# Side-chain requirements of a minibinder against an ACR family protein

A site built mostly from loops poses a mixed chemical problem: a binder must satisfy exposed backbone groups, cover nonpolar side chains and accommodate nearby charges of both signs. The site considered here, on an ACR family protein from Methylomonas, presents all of these to a 73-residue minibinder. All structures and binding effects described are inferred by computation, not observed.

Target sequence: MHSYLSRSIFGIVFLVALNSAGASANALTEFNHQITFVDQQRIVYVAIAANESEREHGLMFRQALAEDQGMLFVYPDQSQRAVWMKNTLLALDVVFLSGDGRIAALLKDLQPCSKDPCRIYNSKVPARYILELPAGFIDKHAIKIGQTVTLP

Starting binder sequence: MRVRLDADEDLDVSLDAALEVELPAGDLPSDLVIESDSDNIDAWMRETPSGERVLTIRDRDTGEEIEIVRRPR

Backbone model:
């Protein structure tokens, strides 16, 4: 009768969990262009609204905007601009930019407007771009008229 | 005062001339601009159930007000 003493060798297997993170919807978002506030050395990730339909829709119905996310509205010319908060669920700060990326005007803490009528806000100065940001961004980062933004 | 409706269309407006101005069919864009000598001008826009956009312009000092109405396309 044969008795076998089997020695089991237990190897330690390091399983490296490769996080094949399915690309989250946030990682593939429309906020995939960069702008930089030069004096603050601060990057913001923006969606682009470059035609009339995209600009008209803007951030309407959006329920969230990260602290470093915004929308850049692009116009074909440098003229006085207007914004309104119709169907916008978030409070926003607004930065008006000249064609060379200089900050020309600021509006702070524009409130949601879910029911007509909605106020029209004018830049009162020529601007080629509008940058919409979460409310409080201007004060938090000391954004000032005359500072430069690097555009995509 | 002047209301710029788009790159090619301006409207001269007087707050003491009429209570309402009706324009031909088209949209009042949300990016319209009001140019005035006064800093006391307020503006609002609403959309009627029939889809018309109505712009209200008011002088805060005098209380004078005008509505500009444009029919939907």
């Amino acid at each position: 009768m044969h008795s076998y003493l089997s020695r089991s060798i237990f190897g330690i297997v390091f399983l490296v969990a490769l996080n094949s993170a399915g690309a989250s919807a946030n990682a593939l978002t429309e906020f995939n262009h960069q702008i930089t506030f030069v004096d603050q050395q601060r990057i913001v990730y923006v969606a682009i609204a470059a035609n009339e339909s995209e600009r008209e829709h803007g951030l309407m119905f959006r329920q969230a905007l990260a602290e470093d996310q915004g929308m850049l509205f692009v116009y074909p010319d440098q003229s006085q601009r207007a914004v309104w908060m119709k169907n916008t669920l978030l409070a926003l700060d607004v930065v008006f930019l000249s064609g060379d990326g200089r900050i020309a005007a600021l509006l702070k803490d524009l409130q949601p407007c879910s029911k007509d009528p909605c106020r029209i806000y004018n830049s009162k100065v020529p601007a080629r771009y509008i940058l919409e940001l979460p409310a409080g961004f201007i004060d938090k980062h000391a954004i000032k008229i005359g500072q430069t933004v690097t555009l995509p | 005062m002047r209301v710029r409706l788009d790159a090619d269309e301006d409207l001269d407006v007087s707050l003491d001339a009429a209570l309402e101005v009706e324009l031909p069919a088209g949209d009042l864009p949300s990016d319209l601009v009001i140019e005035s000598d006064s800093d006391n001008i307020d503006a609002w826009m609403r959309e009627t159930p029939s889809g018309e956009r109505v712009l209200t312009i008011r002088d805060r000092d005098t209380g004078e007000e005008i509505e500009i109405v444009r029919r939907p396309r």

Each variant is made from, and compared with, the working design, meaning the best binder so far. Mutations always refer to the binder.

## Strand 5 and its surroundings

Against the target, D42Q with M45I makes for a worse predicted binder. In the starting design, binder D42 forms a salt bridge with target R119, while M45 lies against target W84 and I120 and pairs its backbone with target C118. The variant has no reliable modelled placement. Either the lost charge or the branched isoleucine could be responsible.

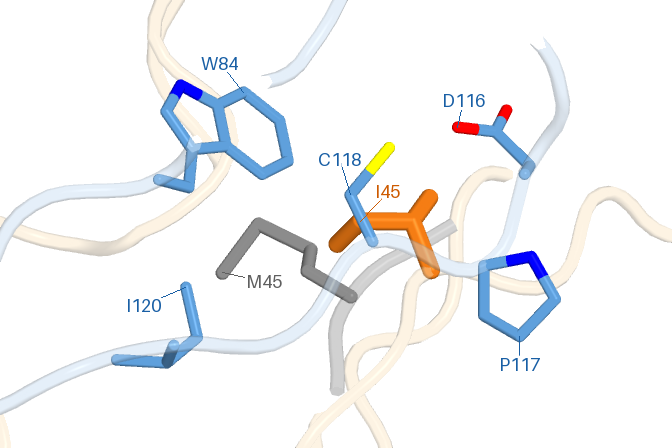
M45I overlaid on the earlier pose near target W84, C118 and I120, with the old side chain gray, the new one orange and target residues blue. Each close-up shows one of several predicted models, with close polar atoms joined by dashes; some don't hold up in repeat predictions, and the text doesn't count them.

As a variant of the working design, E35L with M45I is predicted to be a much weaker binder. Binder E35, on strand 4, only grazes target Q80, and the new binding mode is again uncertain. The recurrence of M45I suggests that isoleucine fits poorly where flexible methionine lies, although it is never tested alone.

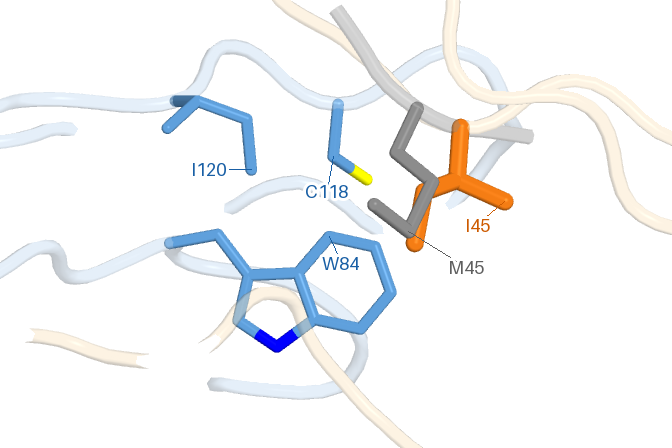
M45I overlaid on the earlier pose, with target W84, C118 and I120.

The computed effect of D31N, W44L and R60P on binding is about neutral, and they are not retained. The binder adopts a different pose, in which L44 meets target D116 and P117, whereas tryptophan covers P117, C118 and R119. Binder residue 31 moves from the fringe of target Y75 and A82 to that of E52, and R60P removes a positive charge near target R119. Gains and losses may cancel.

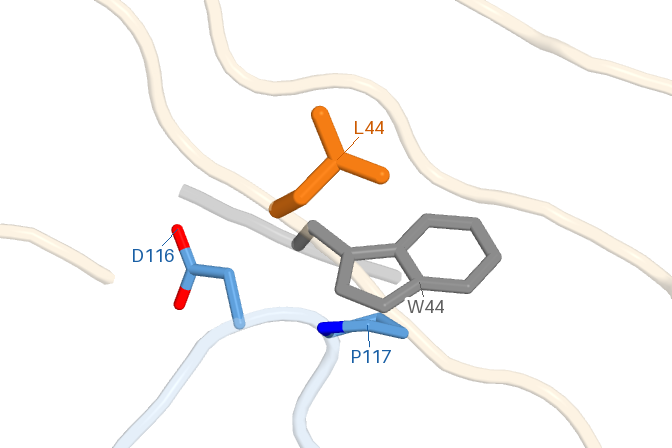
W44L beside target D116 and P117, with the old binder overlaid on the new pose.

A43S with R46K makes for a far worse binder in the prediction. Binder A43 contacts target I120 through both packing and a backbone hydrogen bond, and R46 rests on target D116 and P117. No dependable pose emerges. A hydroxyl may be unwelcome beside isoleucine, or lysine may replace arginine's broad surface poorly.

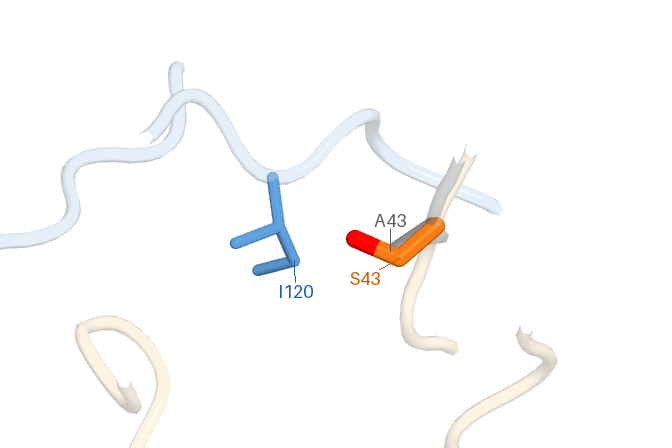
A43S overlaid on the earlier pose, beside target I120.

The variant carrying R4P and R46M is expected to bind more weakly. Binder R4, on strand 1, donates a hydrogen bond to the backbone of target Q80, which proline cannot do. Methionine removes the binder's positive charge beside target D116. Both are plausible costs, but the new complex is too uncertain to distinguish them.

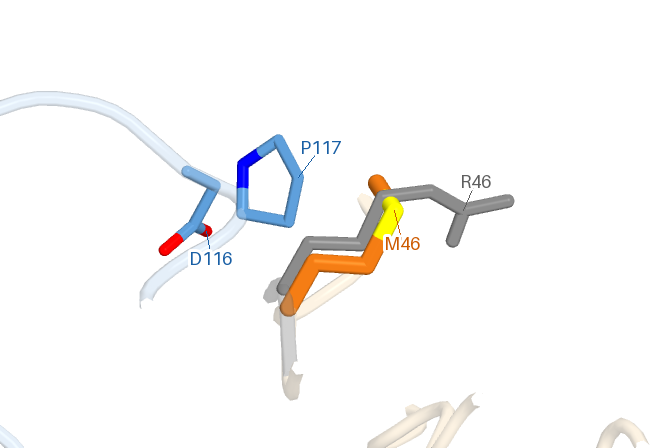
R46M beside target D116 and P117.

The modelled effect of R4Y, D42I and E47S is a reduction in binding. The original residues engage target Q80, R119 and D116 respectively, the last through the binder's backbone. Their replacements cannot be placed with confidence. As with D42Q, losing the salt bridge to target R119 may contribute.

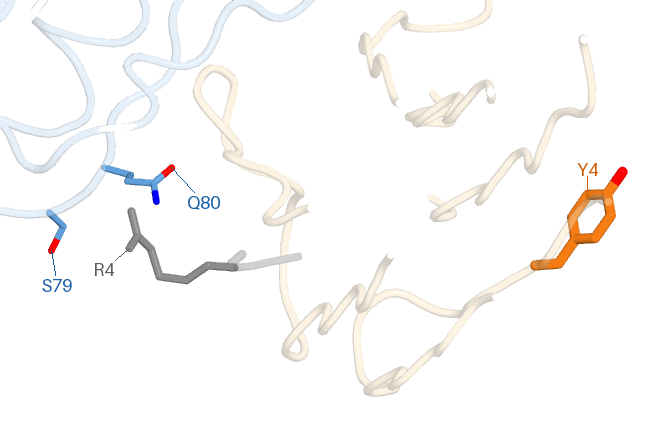
R4Y overlaid on the earlier pose, near target S79 and Q80.

A43Y with R46N makes for a much poorer predicted binder, with no well-defined pose. Tyrosine may crowd the backbone pairing with target I120, while asparagine may fall short of target D116 and P117. Positions 43 and 46 again change together, so their contributions remain entangled.

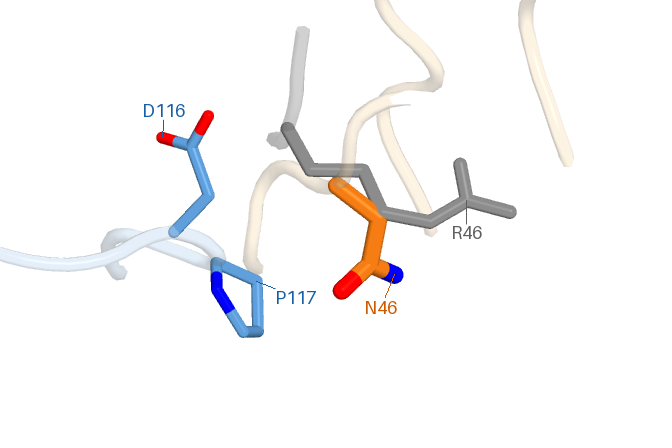
R46N overlaid on the earlier pose, beside target D116 and P117.

## The loop before strand 4 and the flanking charges

The variant with R4E and D31N is predicted to be a far stronger binder, and it becomes the working design. Binder N31 hydrogen-bonds to target R81, whereas aspartate only skims target Y75 and A82. R4E gives up the bond to target Q80 but removes a positive charge near target R81. Elsewhere, binder D27 gains contact with target E52, and binder R60 no longer sits close to target R119. Since D31N also appears in a neutral variant, the gain may depend on the combination.

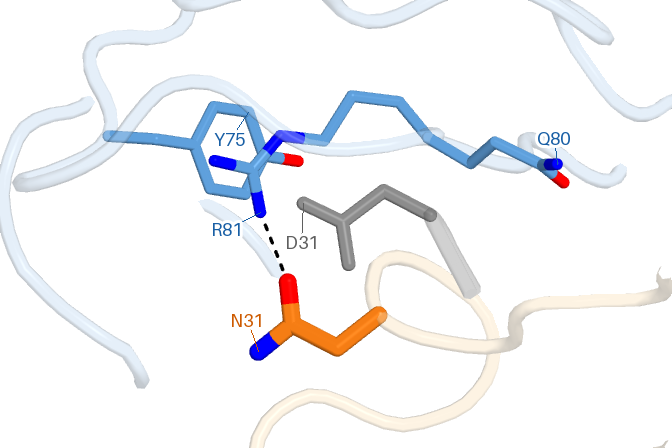
D31N near target Y75, Q80 and R81, with the old binder overlaid on the new pose.

Judged against this new working design, the computed effect of D39E, W44V and R73V is a large reduction in binding. Binder D39 scarcely reaches target K124, but W44 covers target P117, C118 and R119, and R73 forms a salt bridge with target E52. The variant's placement is unresolved. Valine cannot keep that salt bridge, which may explain part of the loss.

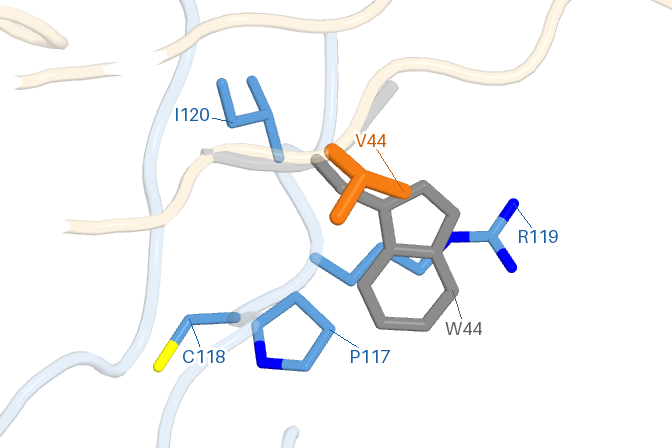
W44V with target P117, C118, R119 and I120.

P29N, L32G and E47V make for a far worse modelled binder. Binder P29 nestles against target V83, W84 and I120, whereas asparagine instead makes a backbone hydrogen bond to target Y75. Glycine loses the hold of L32 on target I120 and N122. V47 keeps the backbone bond to target D116 but forfeits a salt bridge with target K86. Uncovering the nonpolar patch is a likely cost.

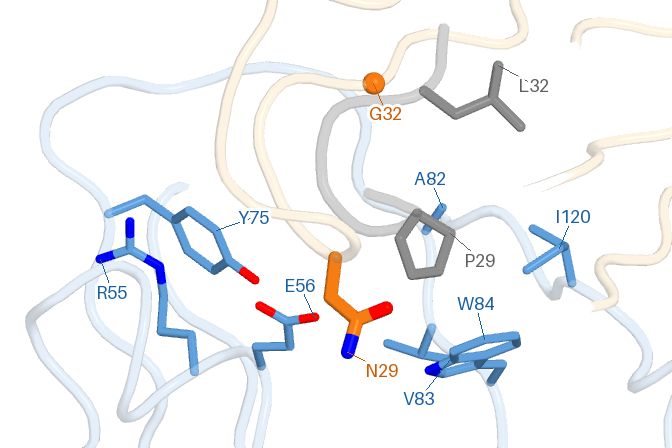
P29N and L32G near target Y75, V83, W84 and I120.

As a variant of the working design, D27Y with V33S is expected to bind much more weakly. Binder D27 forms a salt bridge with target R55 and, despite their like charges, lies against target E52 with a backbone hydrogen bond. Tyrosine keeps none of this. Binder residue 33 still rests on target Q80, so the contacts point toward position 27 without isolating it.

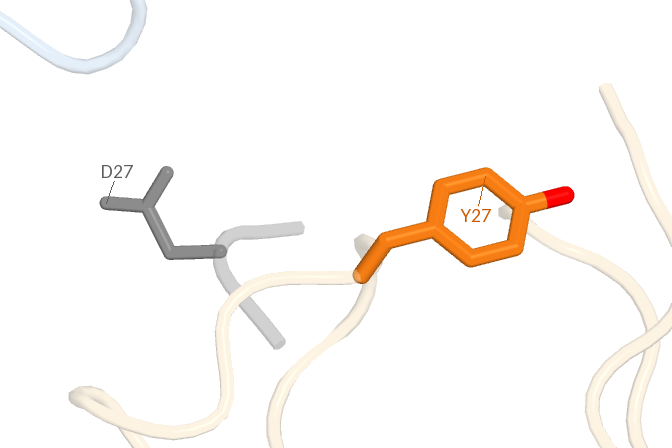
D27Y, with the old binder overlaid on the new pose and no target residue near enough to draw.

The predicted effect of D42Y, W44F and R53K is a large loss of binding. In an altered pose, binder Y42 takes over the surface of target P117, C118 and R119, and F44 sits on target D116 and P117. The salt bridges from binder D42 to target R119 and from binder R53 to target E56 disappear. Aromatic packing apparently does not compensate.

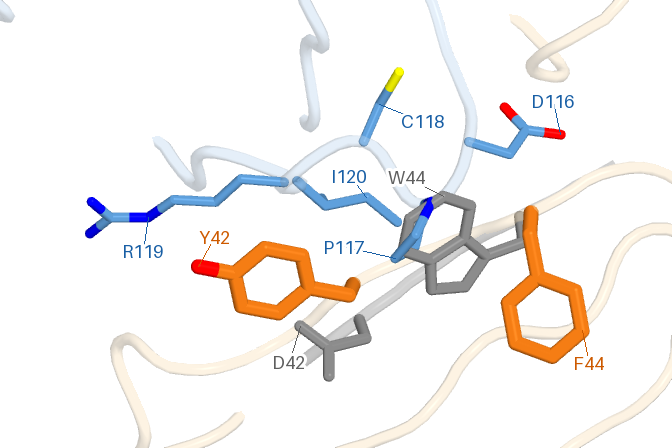
W44F and D42Y along target D116 to I120, with the old binder overlaid on the new pose.

D27L, P29F and E35D make for a much worse binder by computation. Binder L27 only brushes target E52, F29 leaves the nonpolar patch for a glancing contact with target A82, and the shorter D35 loses a hydrogen bond to target Q80. Added hydrophobicity seems no substitute for the loop's shape and charge.

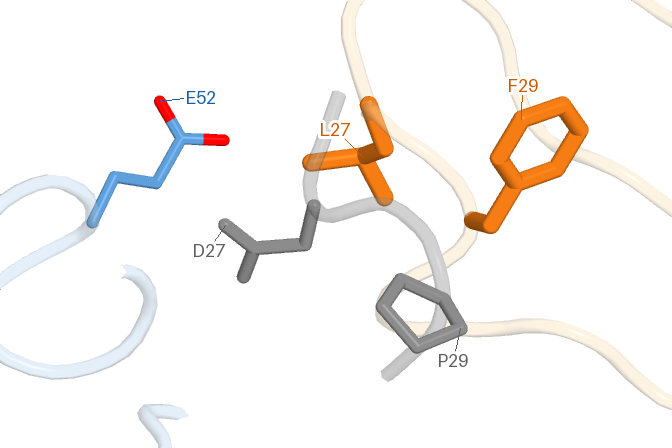
D27L and P29F near target E52, with the old binder overlaid on the new pose.

## The strand face, the loop and the periphery

The variant with S30L, W44E and R53K is predicted to be a far weaker binder. Leucine loses both the packing of binder S30 against target Y75 and its backbone pairing with target A82. E44 retains only target P117, while K53 preserves the salt bridge with target E56. Disturbance of the loop is one reasonable explanation.

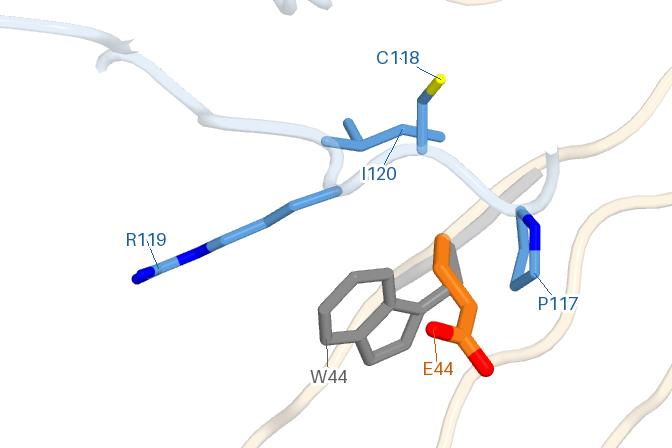
W44E with target P117, C118, R119 and I120.

The modelled effect of E20R, E22R and W44L on binding is an improvement, and all three are carried forward. Leucine stays against target P117 and R119 but releases C118, and binder A43 loses its packing with target I120. Positions 20 and 22, on strand 3, have no persistent target contact before or after. The contacts do not explain the gain, though the more positive overall charge could matter.

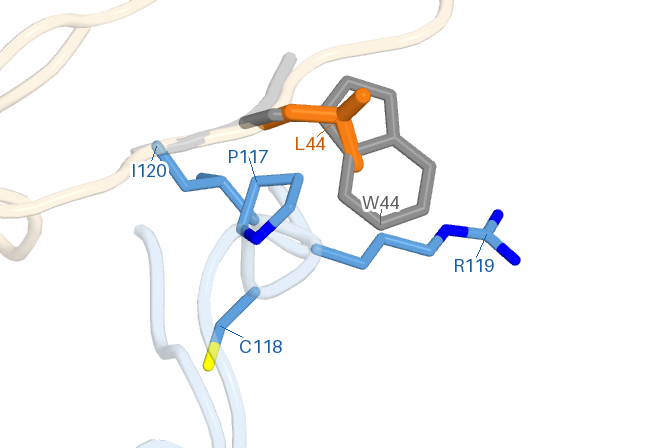
W44L with target P117, C118, R119 and I120.

M1R, A25P and N31D make for a far worse predicted binder. Binder positions 1 and 25 remain off the interface, while residue 31 trades its hydrogen bond with target R81 for a salt bridge. That exchange does not obviously account for the loss. Aspartate may cost more to desolvate, or proline may strain the loop.

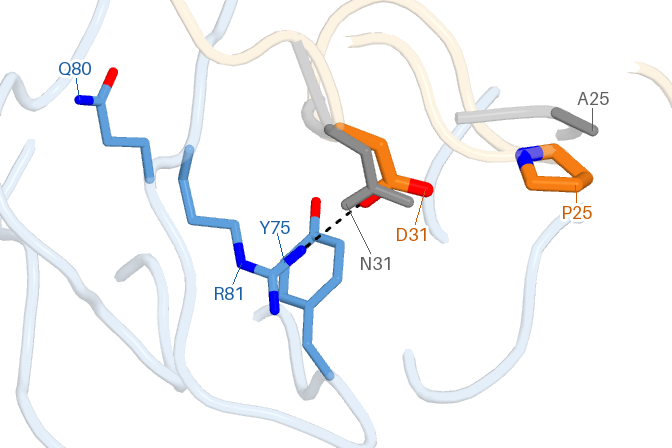
N31D and A25P, with target Y75, Q80 and R81.

The variant with A17G, L28F and L44S is expected to be about equally effective, and the working design stands. Binder positions 17 and 28 make no lasting target contact. Serine only skims the surface that leucine covers, while target I120 gains packing from binder A43 and loses it from L32. A large side chain at position 44 thus appears dispensable here.

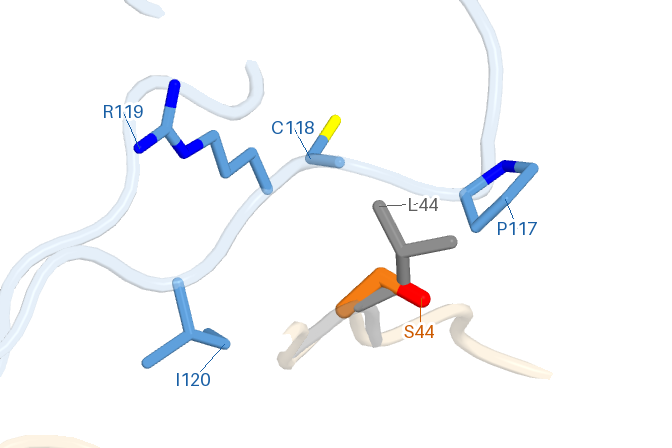
L44S with target P117, C118, R119 and I120.

The computed effect of L32S with M45L is a reduction in binding. Binder L45 reproduces methionine's contacts, whereas S32 keeps the backbone bond to target N122 but no longer covers I120. Binder D27 also loses its salt bridge with target R55, and binder I34 its backbone bond to target Q80. This suggests that L32 helps seat the loop, although M45L may share the cost.

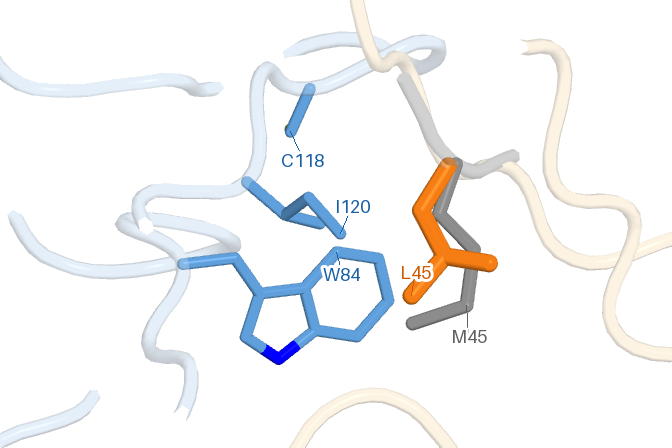
M45L with target W84, C118 and I120.

## The interface as a whole

The best design overall carries R4E, E20R, E22R, D31N and W44L. It is predicted to bind far better than the starting design, with a confidently modelled interface.

Final binder sequence: MRVELDADEDLDVSLDAALRVRLPAGDLPSNLVIESDSDNIDALMRETPSGERVLTIRDRDTGEEIEIVRRPR

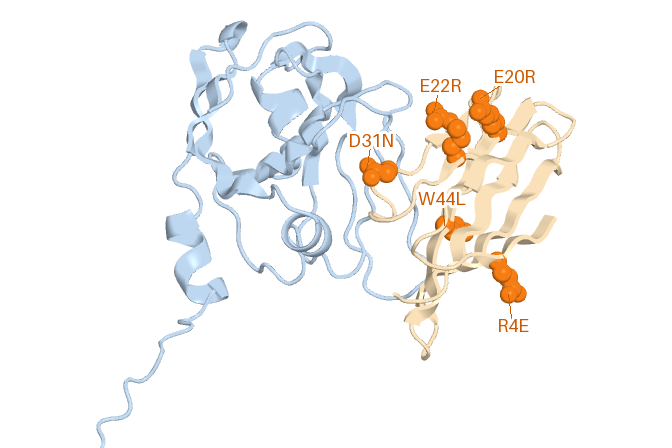
The final complex, with the target pale blue, the binder pale orange and side chains that differ from the start as orange spheres.

The predictions favor a binder that pairs its backbone with target C118 and I120 through positions 45 and 43, and covers target V83, W84 and I120 with nonpolar side chains. In this scaffold, that means proline at 29, leucine at 32, a small alanine at 43 and methionine at 45. Around this core, they favor aspartate at 27 for target R55, serine at 30 against target Y75 and A82, and arginines at 53 and 73 for target E56 and E52. Near target R81, the preferred combination is a neutral amide at 31 with glutamate at 4. Position 44 accepts leucine or serine.

Because the mutations come in groups, the cautions are provisional. The predictions disfavor bulky replacements at 27, 29, 30 and 43, shortening residue 32, placing isoleucine at 45, and giving up binder D42 or R46.